# A Guided Walk Along a Minibinder's Interface with a STAS/SEC14 Domain

The target is a STAS/SEC14 domain-containing protein from Motiliproteus, and the binder is a 67-residue minibinder. Everything below, from the shapes of the complexes to the effects on binding, was worked out by computer, and nothing was measured at the bench.

Target sequence: MDAIVAARIEISRRGEMLHALMTGRVCPTSIRLAFLDIASCCLEHNIGRLLLEDRSSFRGSAQLKPQDVFELSLCFSEWFRGRQVAYVCRETDFDLGLGVMTCKANGLNIECFGSYDQGLSWLLHAHSQPPLSELGPELLVDRQLVS

Starting binder sequence: MSRAERFSKFFENFDPRFFLRLYSFLTKLSRELAAQILGQAIKMADPEDREALIEFVEENKDEIFKN

Modelled complex:
Amino acid sequence: MDAIVAARIEISRRGEMLHALMTGRVCPTSIRLAFLDIASCCLEHNIGRLLLEDRSSFRGSAQLKPQDVFELSLCFSEWFRGRQVAYVCRETDFDLGLGVMTCKANGLNIECFGSYDQGLSWLLHAHSQPPLSELGPELLVDRQLVS
Amino acid sequence: MSRAERFSKFFENFDPRFFLRLYSFLTKLSRELAAQILGQAIKMADPEDREALIEFVEENKDEIFKN
């Protein structure tokens, strides 16, 4: 008896930064929907920095193919052009190599990190930005991704 | 020979527009970056898809790695 964790996207604002948390079981369609929600929030709130925390999972050999990652990366790099992106995931995730490299090759200011703290530090480093608010994040989106 | 004809043999496993987009993207990059991206794609691919990617590379290496 398998428990299925539904794909979800949670987006919150932390000052001049957007924090996106992607969880649950994903597929290419649900990932694209998550990217659309994040991009919409960045545009709507004029946000230039994104911390994308990818805690999603796949099951089975056919979840993501290189063509899916390549096409998602082209979309992501276009939608987030001009922004700084910290992509946080498990260090052992193989498919991030193709995705991050493709985004970088397409001119996106993106880096991959193994922890939230490393990604956050990179986003705030060398910038004259006020500290994040102690009042906590402003929740913008909390949605189940239906594909 | 057109690019479409060179890519036609990959149609059975992939959308032919994927290989055209991949070709267009990779030929604008340095050979080092193109090799890194192809290496990751091949590493990620299932065995059937890996064979198609390797064939794509062998058929197009002069253009992909020209920079």

The site on the target is mostly helical. Its greasy surface includes F70, L74, L98, M101 and A105, and around this lie charged residues such as K65, E71, E78 and D95. The binder covers it with a loop around F14, then helix 2 (F18, R21, L22, F25), then helix 3 (L33 to M44). In the starting model, the binder's F25 has the widest reach on helix 2, touching the target's F70, L74, T102, A105 and N106. At the far end of helix 3, the binder's M44 covers the target's L64, K65, P66 and V69.

Each round makes one or more swaps in the best design so far. Try to guess each outcome before reading on.

## 1. R21E, L22R and F25Y

Three neighbors on binder helix 2 change together. R21 forms a salt bridge with the target's E71, L22 rests on the target's F70, and F25 is the broad contact described above. The swaps reverse a charge, put a charge in a greasy spot and add a hydroxyl to an aromatic ring.

For the R21E, L22R, F25Y variant, we'd expect binding to be far weaker than the starting design's, so the starting design remains the best so far. The model can't place the new side chains with confidence, so there are no new contacts to read. One likely contributor is E21, whose negative charge would face the target's negative E71, but the three effects can't be separated.

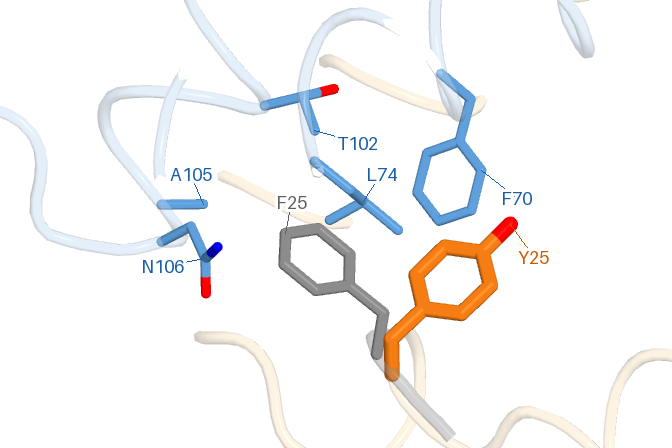
The F25Y swap near the target's F70, L74, T102, A105 and N106, with the old side chain in gray, the new one in orange and the target's residues in blue. Throughout, dashed lines are the polar contacts of just the one model drawn; the text counts only contacts that most of the models share.

## 2. F18V, L33Q and D46R

The binder's F18, on helix 2, touches the target's Q67 and F70. L33, on helix 3, touches the target's A105. D46, in the loop after helix 3, has no steady partner. The swaps shrink an aromatic, make a greasy residue polar and turn a negative charge positive.

Judged against the best design so far, this variant's predicted hold on the target is looser, and the starting design stays in place. V18 now meets the target's E71 instead of Q67 and F70, Q33 has only a faint touch on A105, and R46 sits near the target's K65. That last pairing brings two positive charges together, which may be part of the cost.

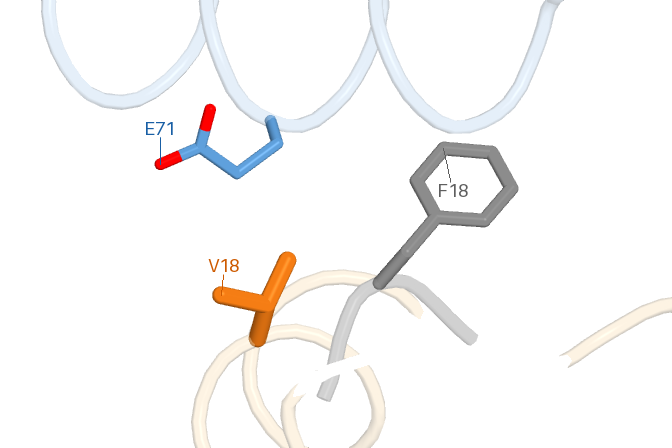
The F18V swap beside the target's E71.

## 3. F25E

This round tests F25 alone. The swap replaces a large aromatic side chain with a negatively charged one, amid the target's F70, L74, T102, A105 and N106.

For the F25E variant, the interface with the target is predicted to bind far worse, and the starting design is kept. No trustworthy placement emerges for E25. With only one swap, though, the loss belongs to this position: a charged side chain probably pays too much to sit against such a largely greasy surface.

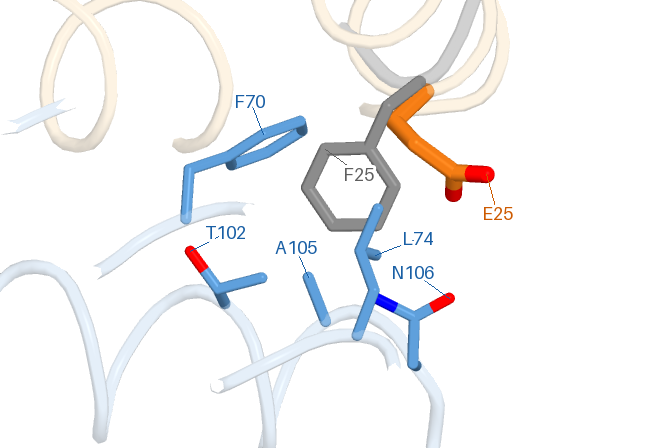
The F25E swap near the target's F70, L74, T102, A105 and N106.

## 4. F18L, I37V and M44I

All three swaps exchange one greasy residue for another. F18 touches the target's Q67 and F70, I37 on helix 3 touches M101, and M44 covers L64, K65, P66 and V69.

The binder with F18L, I37V and M44I should, by prediction, bind the target less avidly than the best design so far, which is still the starting design. L18 shifts to the target's E71, while V37 keeps M101 and adds F70. I44 gives up all four of M44's partners for the target's D95 and L98. Isoleucine is stiffer and more compact than methionine, so it may not cover the same patch, though the loss is shared among three swaps.

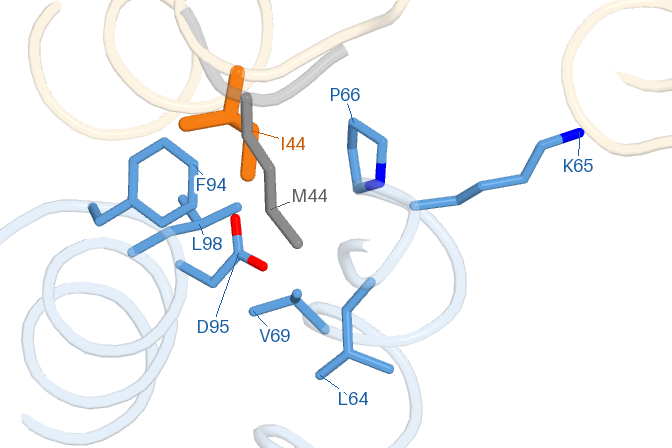
The M44I swap near the target's L64, K65, P66, V69, F94, D95 and L98.

## 5. M44S

Now M44 changes alone, from a long, flexible, greasy side chain to a tiny polar one. Its partners are again the target's L64, K65, P66 and V69.

From what the model says, M44S likely diminishes binding by a large margin, and the starting design carries on. S44 has no reliable modelled position. The simplest inference is that serine is too short and too polar to replace methionine's greasy cover.

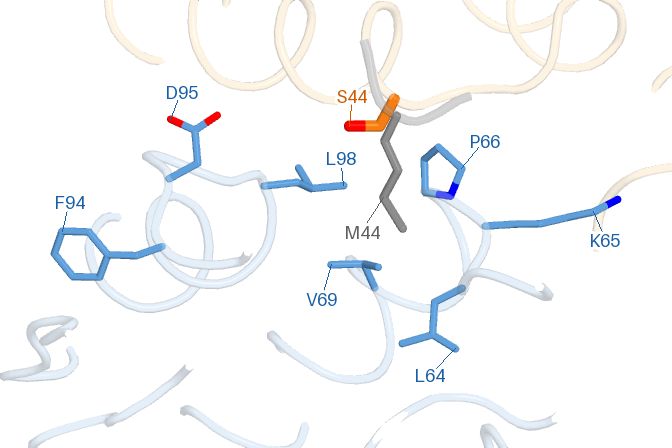
The M44S swap near the target's L64, K65, P66, V69, F94, D95 and L98.

## 6. F18E, F25V and L53E

Two helix 2 aromatics change, along with L53 on helix 4, which has no steady contact with the target. F18 touches the target's Q67 and F70, and F25 has its five partners. The swaps add two negative charges and trim F25 to a small greasy residue.

The interface with the target after F18E, F25V and L53E is plausibly much less stable, by prediction, so the starting design holds its place. None of the three new side chains can be placed confidently. E18 would bring a negative charge to a spot where F18 meets the target's F70, a probable penalty, but the blame can't be divided.

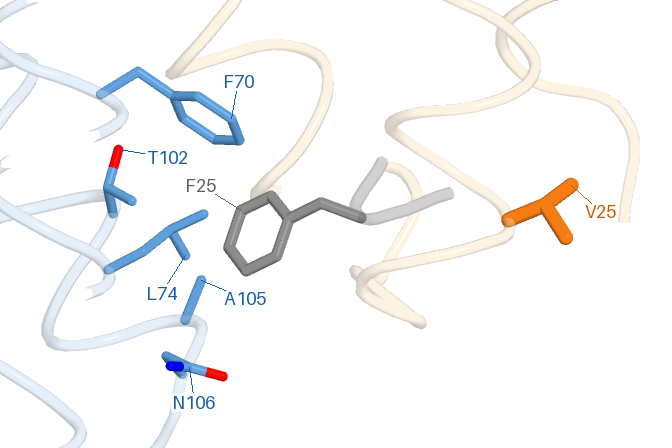
The F25V swap near the target's F70, L74, T102, A105 and N106.

## 7. F25L

F25 changes alone once more, this time to leucine, which is smaller and not aromatic but still greasy. The old side chain touches the target's F70, L74, T102, A105 and N106.

For the F25L variant, we'd expect binding to be stronger than that of the best design so far, and it takes over that title. L25 itself touches less, keeping only the target's A105 and N106. Elsewhere, the binder's F10 gains contact with the target's Q67, including a hydrogen bond from F10's backbone, and F14 reaches E71, while F18 loses Q67 and F70. Perhaps the smaller side chain lets the binder settle better, but the contacts alone don't prove it.

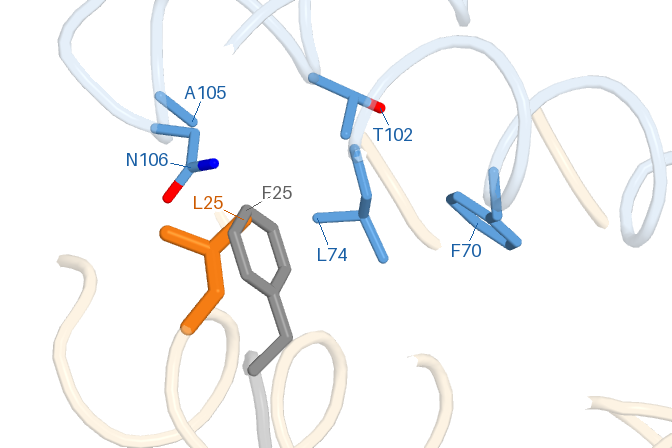
The F25L swap near the target's F70, L74, T102, A105 and N106.

## 8. Q40V

The binder's Q40 lies on helix 3 and touches the target's L98. Valine is shorter and can't form side-chain hydrogen bonds, yet it might look like a natural match for a greasy neighbor.

Judged against the best design so far, the Q40V variant's predicted hold on the target is much looser, and the F25L design is kept. V40 gets no dependable placement. Valine's shorter reach may matter, but a single contact with L98 doesn't account for so large a drop.

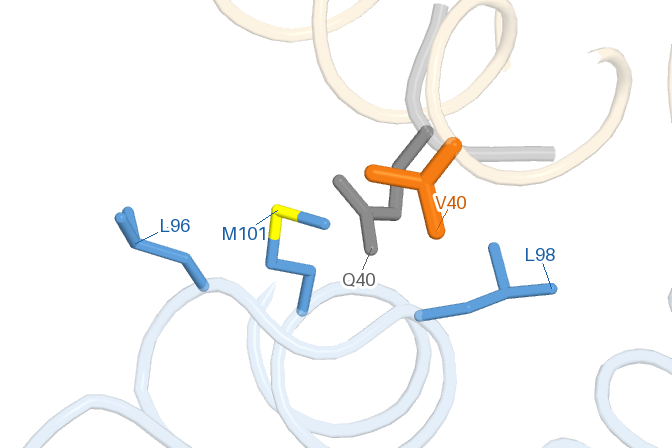
The Q40V swap near the target's L96, L98 and M101.

## 9. F14V, L29F and A45E

These swaps are spread across three binder loops. F14 now touches the target's Q67, F70 and E71, L29 touches A105, and A45 touches P66. One side chain shrinks, one grows, and one gains a negative charge.

For this variant, the interface with the target is predicted to bind far worse, so the F25L design remains. The model settles on no firm position for any of the three. Valine is much smaller than phenylalanine and may leave F14's patch uncovered, though either of the other swaps could be responsible.

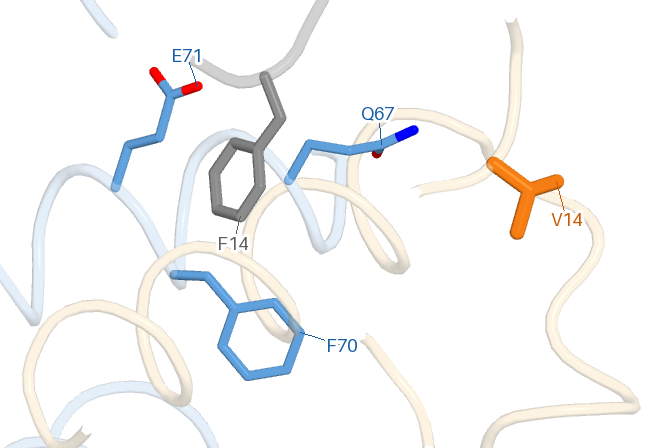
The F14V swap near the target's Q67, F70 and E71.

## 10. F14L, Q36E and M44L

F14 has the same three partners as before. Q36, on helix 3, only grazes the target's M101, and M44 still covers L64, K65, P66 and V69. Two swaps keep the side chain greasy, and the third adds a negative charge.

The binder with F14L, Q36E and M44L should, by prediction, bind the target far less avidly than the best design so far, which stays the F25L design. L14 keeps only the target's E71, E36 makes fuller contact with M101, and L44 retains only P66. Leucine's shorter reach at position 44 is a plausible weak point, but not an isolated one.

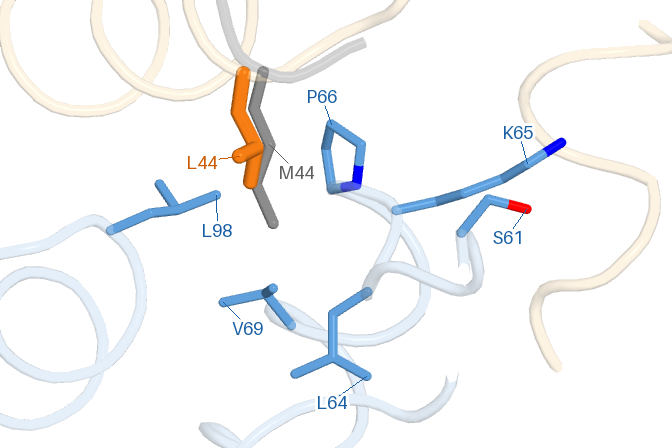
The M44L swap near the target's S61, L64, K65, P66, V69 and L98.

## 11. R21H, L22V and L25H

Back on helix 2, R21 now touches the target's L74 and pairs with E78, L22 touches F70, and L25 touches A105 and N106. Two positions receive histidine, and L22 is trimmed.

From what the model says, R21H, L22V and L25H together likely diminish binding sharply, and the F25L design carries on. The new side chains have no clear modelled position. Histidine is more polar than leucine, which may suit position 25 poorly, but this trio doesn't isolate that effect.

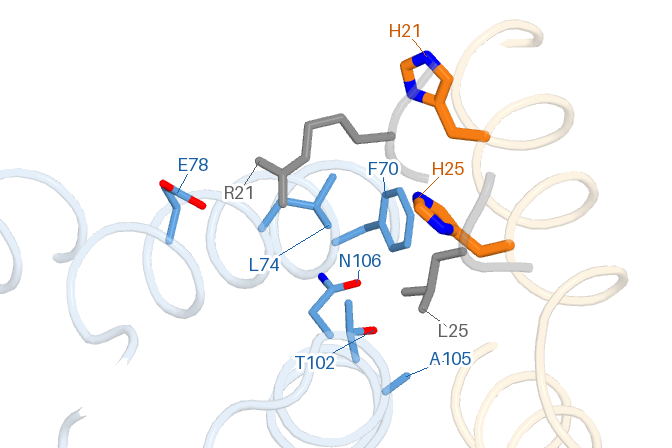
The R21H and L25H swaps near the target's F70, L74, E78, T102, A105 and N106.

## 12. L22Y, L33F and I37L

These three swaps stay largely greasy, and two add an aromatic ring. L22 touches the target's F70, L33 touches A105, and I37 touches F70 and M101.

The interface with the target after L22Y, L33F and I37L is plausibly much less stable, by prediction, and the F25L design is retained. Again there is no confident placement to inspect. Tyrosine and phenylalanine are bulkier than leucine and may not fit in the space available, though the swaps can't be judged separately.

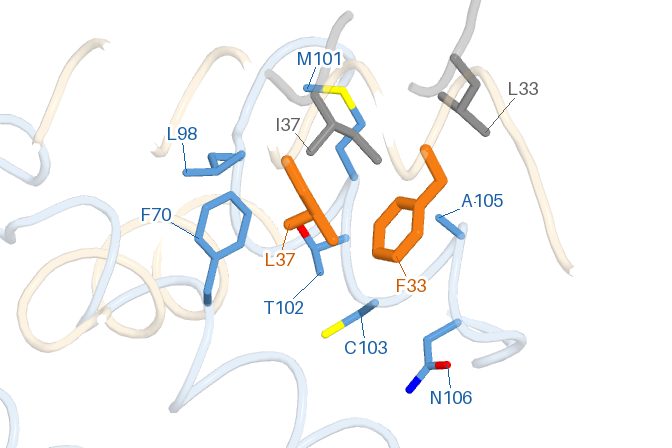
The L33F and I37L swaps near the target's F70, L98, M101, T102, C103, A105 and N106.

## 13. F14L, K28R and Q36E

F14L and Q36E return, now with K28R instead of M44L. F14 touches the target's Q67, F70 and E71, Q36 grazes M101, and K28, on helix 2, has no steady partner.

For the F14L, K28R, Q36E variant, we'd expect binding to be stronger than that of the best design so far, and this trio is carried forward. L14 keeps the target's Q67 and E71, R28 lightly grazes N106, and E36 now rests on M101. The binder's L33 also reaches M101, so better cover there may help. Compared with round 10, the result casts suspicion on M44L, though K28R differs too.

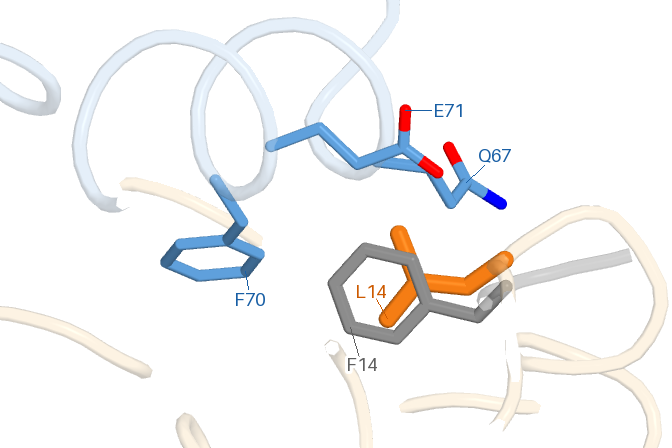
The F14L swap near the target's Q67, F70 and E71.

## 14. L14M, D15E and Q40K

L14 touches the target's Q67 and E71, its neighbor D15 grazes E71, and Q40 touches L98 and M101. The swaps give three slightly longer side chains, one of them newly positive.

Judged against the best design so far, this variant's predicted hold on the target is firmer, and all three swaps are kept. M14, E15 and K40 repeat their predecessors' contacts, while L25 loses the target's A105. The contacts therefore don't explain the gain; the extra length and flexibility of M14 and K40 may help.

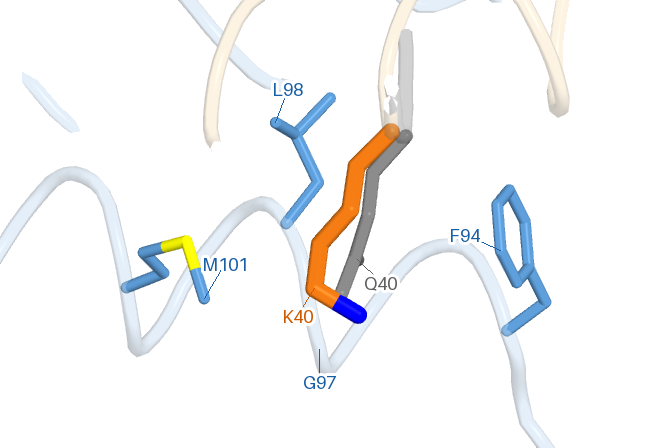
The Q40K swap near the target's F94, G97, L98 and M101.

## 15. M14F, L20I and K40Q

Two positions go back to their starting residues. M14 touches the target's Q67 and E71, and K40 touches L98 and M101. L20, on helix 2, has no steady contact.

For the M14F, L20I, K40Q variant, the interface with the target is predicted to bind worse, so the round 14 design stays the best so far. F14 regains the target's F70, Q40 keeps M101 but loses L98, and I20 still has no steady partner. Glutamine's shorter reach may contribute, but the loss belongs to the group.

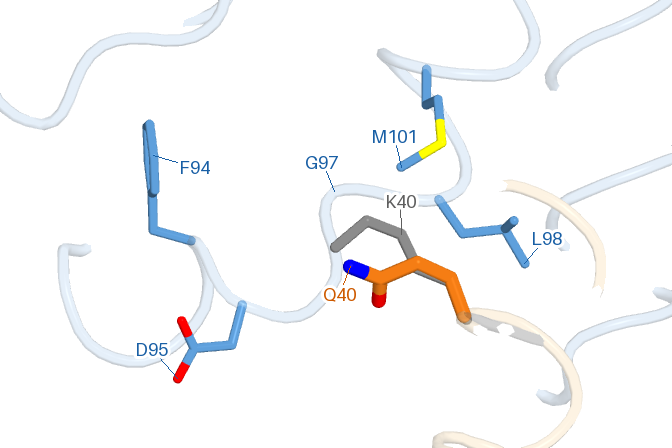
The K40Q swap near the target's F94, D95, G97, L98 and M101.

## 16. E36R

E36, on helix 3, touches the target's M101. This single swap turns its negative charge positive.

The binder with E36R should, by prediction, bind the target about as avidly as the best design so far, so E36 is kept. R36 rests on M101 just as E36 did. M101 is uncharged, which may be why the sign of the charge matters little.

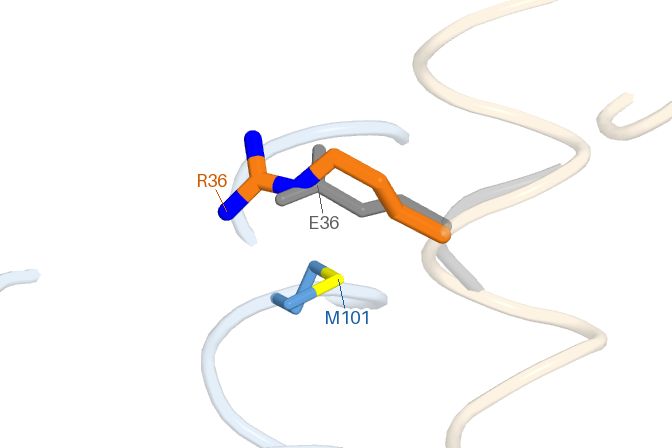
The E36R swap beside the target's M101.

## The best design and what this target wants

The overall best is the round 14 design, predicted to bind far better than the start. It carries F14M, D15E, F25L, K28R, Q36E and Q40K.

Final binder sequence: MSRAERFSKFFENMEPRFFLRLYSLLTRLSRELAAEILGKAIKMADPEDREALIEFVEENKDEIFKN

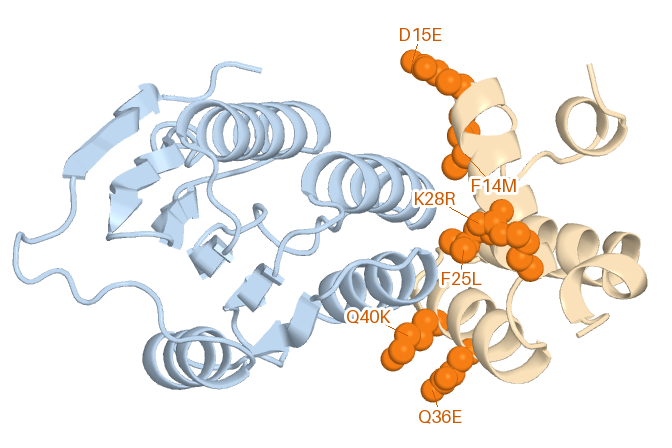
The whole final complex, with the target in pale blue, the binder in pale orange and the side chains that differ from the start as orange spheres.

The predictions favor a greasy core with polar residues at chosen points. Position 25 is the clearest lesson: leucine beats phenylalanine, while glutamate alone is very costly. Tyrosine, valine and histidine appear there only in losing groups. M44 is the other anchor, covering the target's L64, K65, P66, V69 and D95 in the final model. Serine alone fails badly, and isoleucine and leucine never appear in a winning group.

Binder residues F18, L22, L33 and I37 also line the greasy core, and every group that altered them lost, so keeping them is the cautious choice. Position 14 accepts leucine or methionine in winning groups, while valine appears only in a losing one. At position 40, a long polar side chain looks best: valine alone is very costly, and lysine arrives in a winning group. Position 36 tolerates either charge.

R21 is worth keeping near the target's E71 and E78; in the final model its side chain hydrogen-bonds to the backbone of L74. D49 pairs with the target's K65, so positive charge nearby is best avoided, as D46R hints without proving. Above all, the predictions advise against putting charge into the greasy center or trimming the side chains that cover it.